# Reshaping a nanobody against a Paenibacillus DUF7716 protein

We started with a nanobody modelled against the helices and loops of a DUF7716 domain-containing protein from Paenibacillus.

Target: MDKLLKFEEVLLYSNKFSWADSLFLPVSKDWSISSYCAVLNMDDLEDDEELPQFALENNLIYALNMSDVQDMVKNAKEQRPELSVFELFDAFLYYYQNDAFMLFE

Starting nanobody: EVQLQASGGGLVQPGGSLRLSCAASGITISDARMSWYRQAPGKQREVVATILTDGDTMYQDSVEGRFTISRDMAKNTVYLQMNSLKPEDTAVYFCNAENLLRRGEYYWGQGTQVTVSS

Modelled complex:
């Protein structure tokens, strides 16, 4: 069932979501841990759809595949088992911007 | 100084119950995201249950329906009620607090061992 989530929920509970789904974040790109977001399946789009209808209705854009989010979170936890959600968010932004894992100190 | 004291672990048979407590000092739990994490030997620490400042709760799929996170504001304490315990729940359980209003304010308690074995 499609629903809005707080981004911190996705970062903290990334393995709860299907690796085959995609993360959608606000079009404004002023993202934070409190941003409303969605995890949606893109496999069922109609031929004339670029985004899931739920994303359009909620002003969300595609950010990353959940497999990439899960890999990023796994990598960050391997470096630091006691990461804060703000540090996870920093690692997410780095990955989104650079297509590479952030290195912690 | 912030301190989180986790307690209530122990040895229990499969199907049994335990209640973990996390008593906080130096931080008001209503101002923080409070979570329970667990770590089995050789595995990464994983989040199990979370209660947000507004009282909303989140659970890992493997524990949803069996575990309940709650808090007592008067005692500044967070609880994890664990029912229908399974051997795969065996881990050290940690209490975590993060102040979502101020970056860099996050804290971990010492772990409490939970062992589910016949």
């Amino acid at each position: 069932m499609d629903k809005l989530l707080k981004f911190e929920e996705v970062l903290l509970y990334s393995n709860k979501f299907s690796w085959a789904d995609s993360l959608f974040l606000p079009v404004s790109k002023d993202w934070s841990i409190s941003s409303y977001c969605a995890v949606l399946n893109m496999d069922d789009l109609e031929d004339d759809e670029e985004l899931p209808q739920f994303a359009l209705e909620n002003n969300l854009i595609y950010a990353l595949n959940m497999s990439d989010v899960q890999d990023m979170v796994k990598n960050a936890k391997e470096q630091r088992p006691e990461l804060s959600v703000f540090e996870l968010f920093d690692a997410f932004l780095y990955y989104y911007q650079n297509d590479a894992f952030m290195l912690f100190e | 100084e912030v301190q989180l004291q986790a307690s209530g672990g122990g040895l229990v048979q499969p199907g049994g119950s335990l209640r973990l407590s996390c008593a906080a000092s130096g931080i008001t739990i209503s101002d923080a995201r409070m979570s329970w994490y667990r770590q089995a030997p050789g595995k990464q620490r994983e989040v199990v249950a979370t209660i947000l400042t507004d009282g909303d709760t989140m659970y890992q799929d493997s524990v949803e329906g069996r575990f309940t996170i709650s808090r007592d504001m008067a005692k500044n304490t967070v609880y994890l009620q664990m029912n229908s315990l399974k051997p795969e729940d065996t881990a050290v359980y940690f209490c975590n607090a993060e102040n979502l209003l101020r970056r860099g304010e996050y804290y971990w308690g010492q772990g409490t061992q939970v062992t589910v074995s016949s």

On one side, the nanobody's CDR2 loop and nearby framework met target Tyr13 and Lys16. On the other, CDR3 lay along target Ser84, Val85 and Phe86, while framework Arg45 and Trp108 pressed against target Glu82. Numbering is sequential along each chain and follows no antibody scheme. Every structure and binding verdict here came from computation rather than experiment.

## 1. Y59K

The first candidate, Y59K in CDR2, ranked worse than the starting design, our incumbent. Tyr59 had made a backbone hydrogen bond to target Lys16, whereas the mutant could not be placed reliably. Perhaps a second positive charge near that lysine was unwelcome.

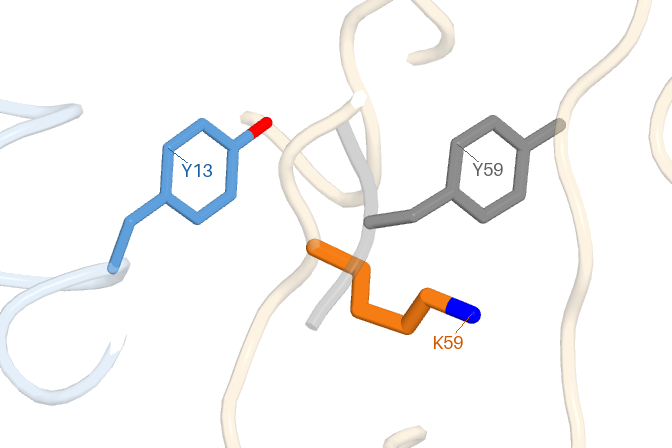
Y59K beside target Tyr13, with the old side chain gray, the new one orange and target residues blue. Dashes in these pictures mark polar contacts in a single prediction; some don't hold up in repeat predictions, and the text doesn't count them.

## 2. E98M and N99W

Together, E98M and N99W in CDR3 came out far behind in the prediction. Glu98 had rested against target Ser84, Val85 and Phe86 and hydrogen-bonded to the Val85 backbone, while Asn99 only grazed Phe86. No dependable pose emerged. Losing the carboxylate or adding a bulky indole could each have been responsible.

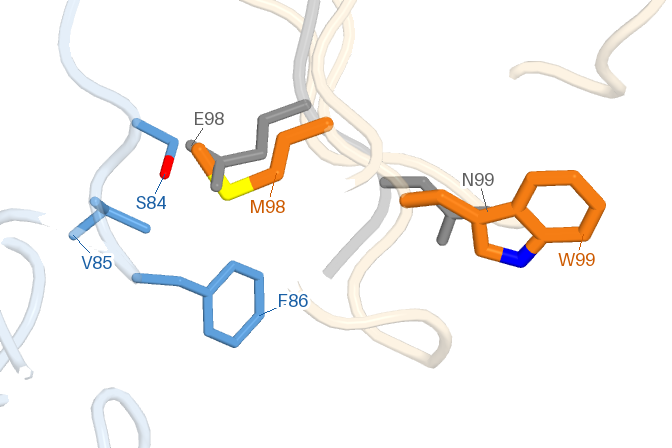
E98M and N99W with target Ser84, Val85 and Phe86.

## 3. T50K and R103S

Pairing T50K in CDR2 with R103S in CDR3 ranked worse. Thr50 had packed against and hydrogen-bonded to target Tyr13, and Arg103 had met target Phe86 and salt-bridged Asp90. The nanobody now sat differently, Lys50 pairing with target Asp68 and Asp71 and Ser103 brushing target Tyr62. The new salt bridges apparently did not repay the losses.

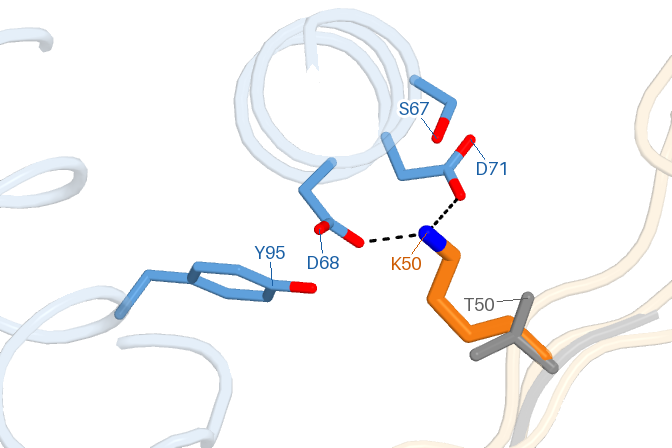
T50K near target Ser67, Asp68, Asp71 and Tyr95, with the old binder laid onto the new pose.

## 4. T50V

With T50V alone, the nanobody was predicted to bind far worse, and its placement became uncertain. Valine has nearly threonine's shape but lacks the hydroxyl, which suggests that hydrogen bonding to target Tyr13 mattered beyond simply filling space.

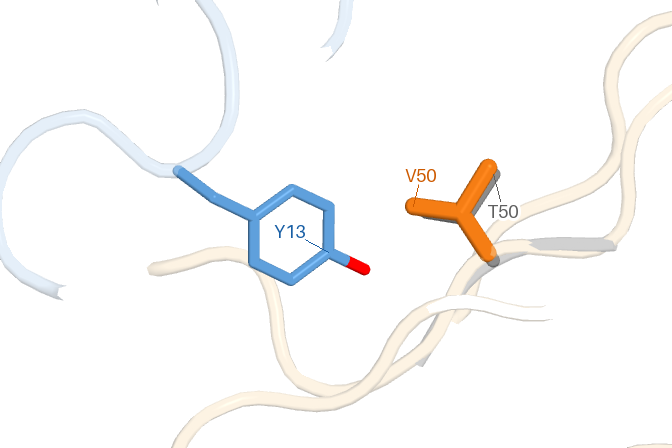
T50V beside target Tyr13, with the variant laid onto the earlier pose.

## 5. Y106R

The CDR3 mutation Y106R ranked far worse. Tyr106 had leaned on target Ser84, and with arginine there was no trustworthy arrangement to inspect. A long, charged side chain may have fitted poorly, despite the target's acidic residues nearby.

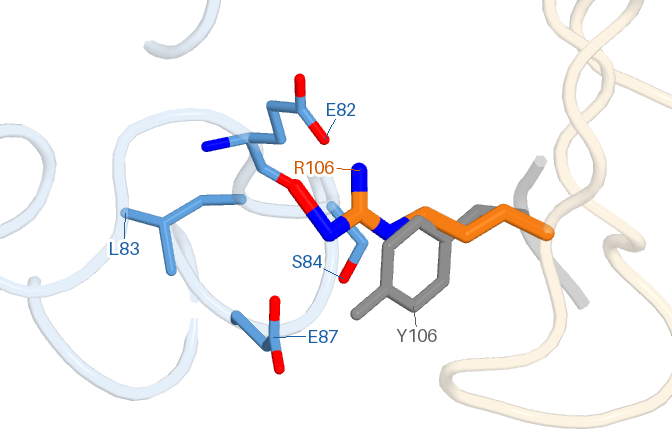
Y106R with target Glu82, Leu83, Ser84 and Glu87.

## 6. Y106N

At the same position, Y106N ranked far better and became the incumbent. Asn106 kept the packing against target Ser84 and added a hydrogen bond to the target's Glu82 backbone, although binder Glu98 lost touch with target Phe86. A short amide probably suited this loop's backbone in a way neither tyrosine nor arginine did.

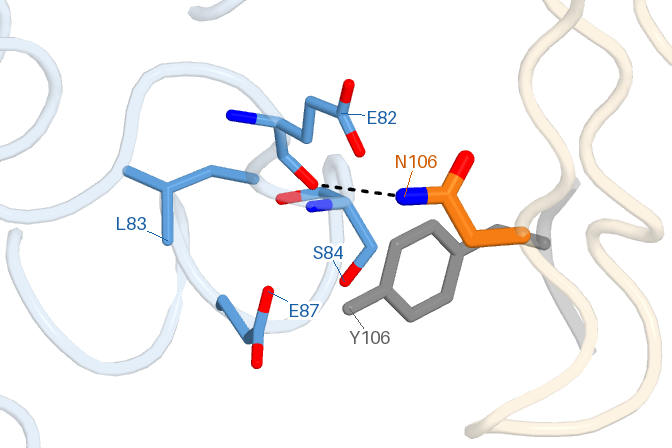
Y106N with target Glu82, Leu83, Ser84 and Glu87.

## 7. E98D

E98D fell far behind the new incumbent in the prediction. Asp98 retained the hydrogen bond to the target's Val85 backbone but lost glutamate's packing against Ser84 and Val85. With the charge unchanged, the missing methylene seemed to be what counted.

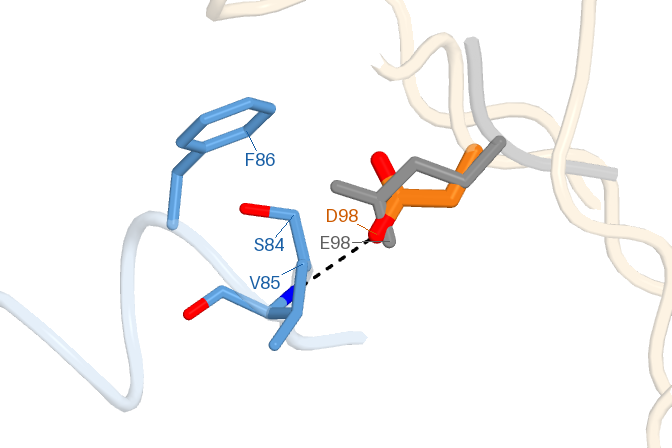
E98D with target Ser84, Val85 and Phe86.

## 8. L100E

The candidate carrying L100E in CDR3 was predicted to bind far worse. Leu100 had rested on target Ile33, whereas Glu100 found no lasting partner and the nanobody adopted another pose. Putting a charge against that hydrophobic side chain was probably costly.

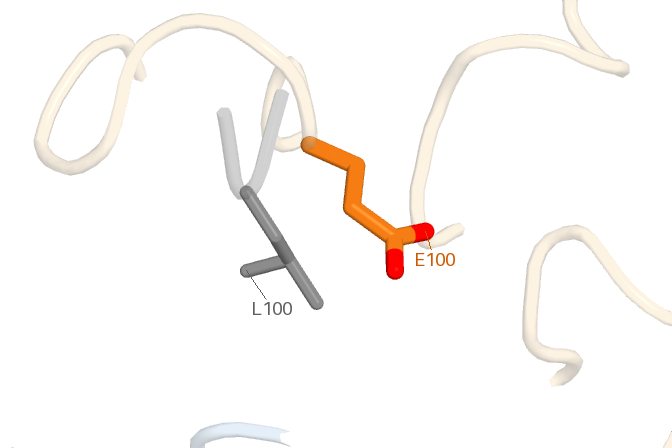
L100E, with the old binder laid onto the new pose and no target residue close enough to draw.

## 9. T50V and R103T

Combining T50V with R103T ranked far worse. In a changed pose, Val50 touched target Glu9 instead of Tyr13, and Thr103 had nothing to replace arginine's contacts with target Phe86 and Asp90. Since T50V had already hurt alone, we could not tell what R103T contributed.

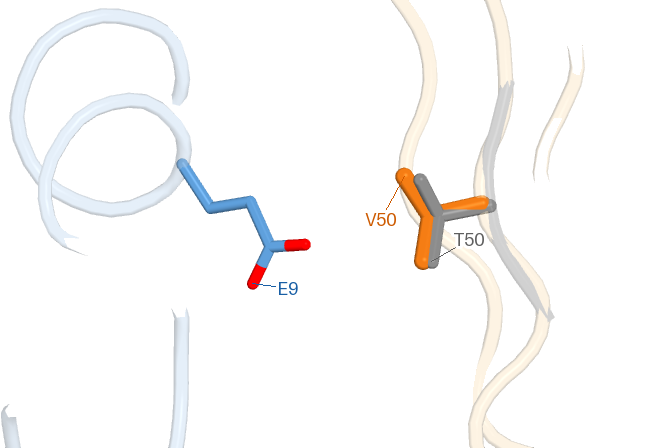
T50V near target Glu9, with the old binder laid onto the new pose.

## 10. N99Q

N99Q came out behind in the prediction. Like asparagine, Gln99 only skimmed target Phe86. Elsewhere, binder Arg33, Gln44 and Glu98 gained packing against target Val85, Glu78 and Phe86, respectively, so the contacts did not explain the decline.

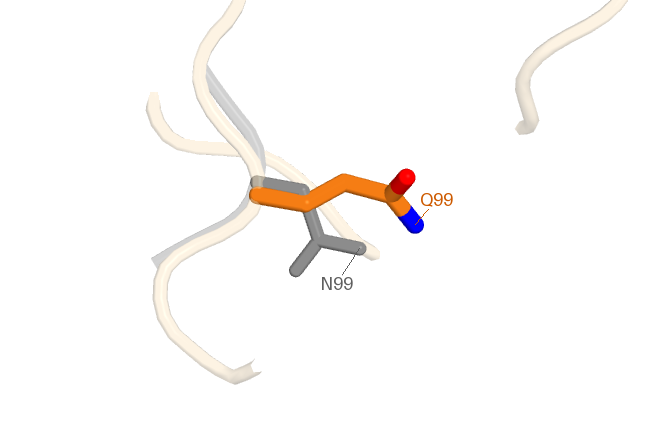
N99Q, with no target residue close enough to draw.

## 11. Y59N

Y59N ranked about level with the incumbent and was not kept. The backbone hydrogen bond to target Lys16 survived. Binder Arg45 gained contact with target Pro81, while binder Met58 lost its backbone bond to target Tyr13 and binder Glu64 its salt bridge to Lys16. The ring seemed dispensable, pointing to lysine itself as the earlier problem.

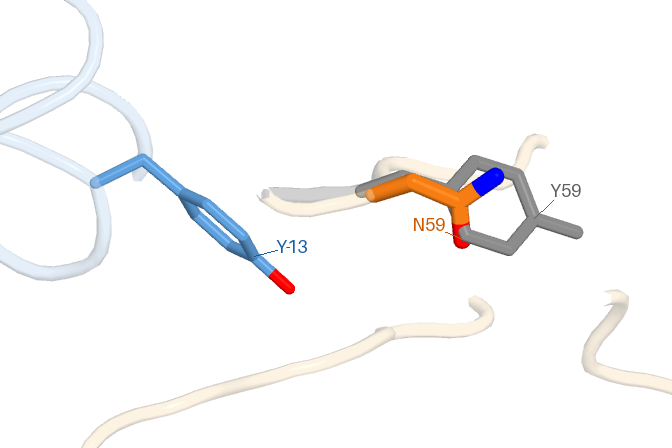
Y59N beside target Tyr13.

## 12. A32L and L52F

A32L in CDR1 and L52F in CDR2 together ranked better, and both were carried forward. Neither position had held a steady target contact. Now Phe52 lay against target Glu9, while Leu32 still made none. The ring's longer reach was a plausible explanation, but neither mutation was tested alone.

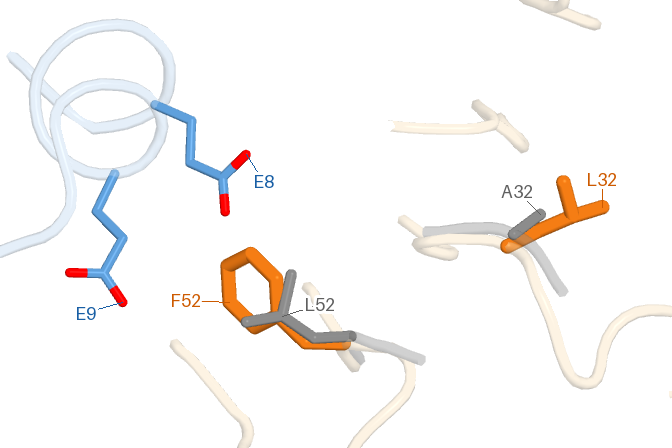
L52F and A32L with target Glu8 and Glu9.

## 13. L100F

The prediction put L100F far behind. Where leucine had fitted against target Ile33, phenylalanine left the nanobody without a convincing pose. Being hydrophobic was apparently not enough, and the rigid ring may have been too large.

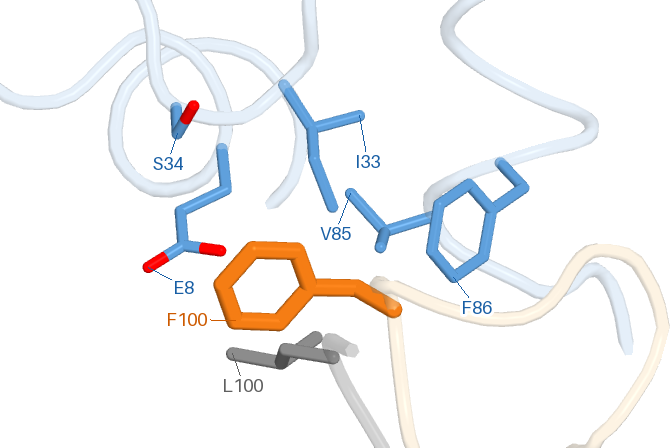
L100F among target Glu8, Ile33, Ser34, Val85 and Phe86, with the variant laid onto the earlier pose.

## 14. R33A

R33A in CDR1 came out ahead in the prediction and became the incumbent. Ala33 gave up arginine's contact with target Leu12 and made no steady one of its own. However, binder Leu100 gained packing against target Glu8 and Val85. Removing a long side chain may have let CDR3 settle closer.

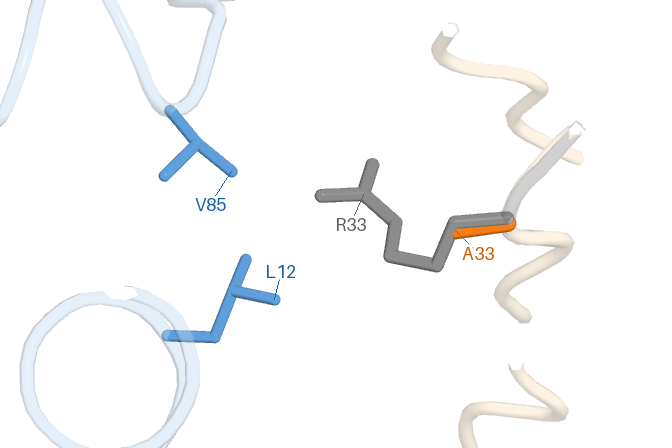
R33A with target Leu12 and Val85.

## 15. Y59K and R103G

Y59K with R103G was predicted to bind far worse. The pose shifted, and target Lys16 lost both its hydrogen bond with binder position 59 and its salt bridge with binder Glu64. Gly103 traded arginine's contacts with target Phe86 and Asp90 for a backbone-to-backbone hydrogen bond with target Pro81. Both sides of the interface changed, so either mutation could have contributed.

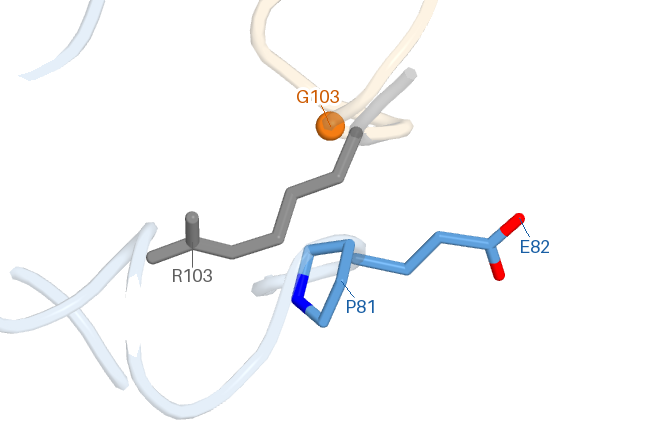
R103G near target Pro81 and Glu82, with the old binder laid onto the new pose.

## 16. L100N

L100N ranked worse. Asn100 touched and hydrogen-bonded to target Glu8 but lost leucine's packing against target Ile33 and Val85. Binder Phe52 gained contact with Glu8, while binder Arg45 left target Pro81 and binder Trp108 lost its bond to the target's Glu82 backbone. A polar contact seemed a poor exchange for hydrophobic fit.

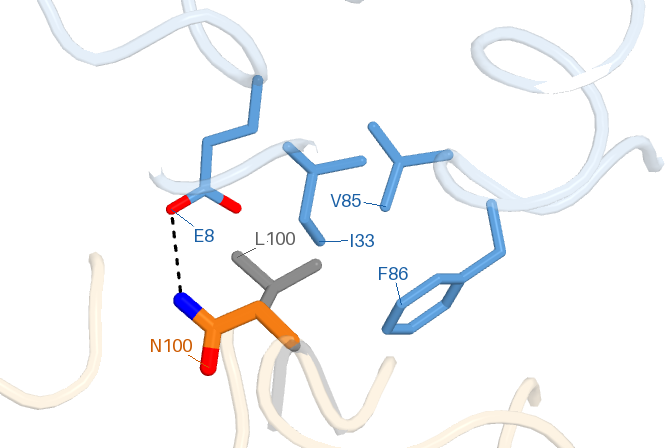
L100N with target Glu8, Ile33, Val85 and Phe86.

## What this target wants from a binder

The best design was candidate 14, which carried A32L, R33A, L52F and Y106N. It ranked far better than the start, with a confidently predicted interface.

Final nanobody: EVQLQASGGGLVQPGGSLRLSCAASGITISDLAMSWYRQAPGKQREVVATIFTDGDTMYQDSVEGRFTISRDMAKNTVYLQMNSLKPEDTAVYFCNAENLLRRGENYWGQGTQVTVSS

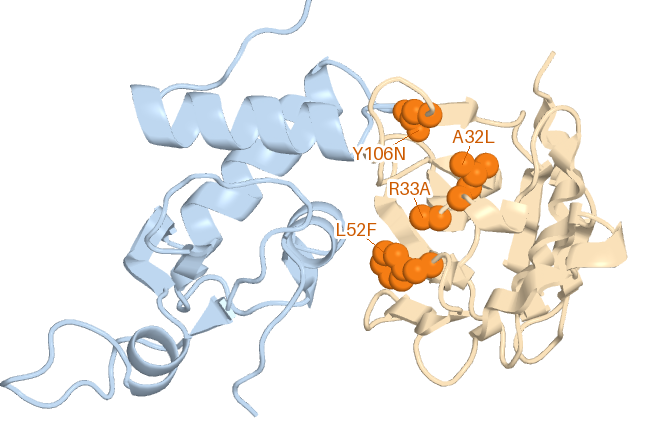
The whole final complex, with the target pale blue, the binder pale orange and side chains that differ from the start as orange spheres.

Around target Tyr13, the predictions favored a small hydroxyl side chain, binder Thr50, accompanied by Val47 and Met58. Binder Asp61 and Glu64 paired with target Lys16, and binder position 59 tolerated neutral tyrosine or asparagine. Framework Gln44 met target Lys74 and Lys77, and framework Arg45 and Trp108 held target Glu82, though no framework position was varied.

In CDR3, they favored glutamate's reach at 98, asparagine at 99, leucine at 100 against target Ile33 and Val85, and a short amide at 106 for the target's Glu82 backbone. Binder Arg103 engaged target Phe86 and Asp90, and every candidate replacing it ranked lower, though always with a second mutation. In the other loops, alanine was preferred to arginine at 33, and Leu32 and Phe52 helped as a pair, although neither was among the final design's contacts.

The changes to avoid, by these predictions, were removing the binder's hydroxyl at 50, placing lysine at 59 or arginine at 106, shortening Glu98, lengthening Asn99, and making position 100 charged, polar or aromatic.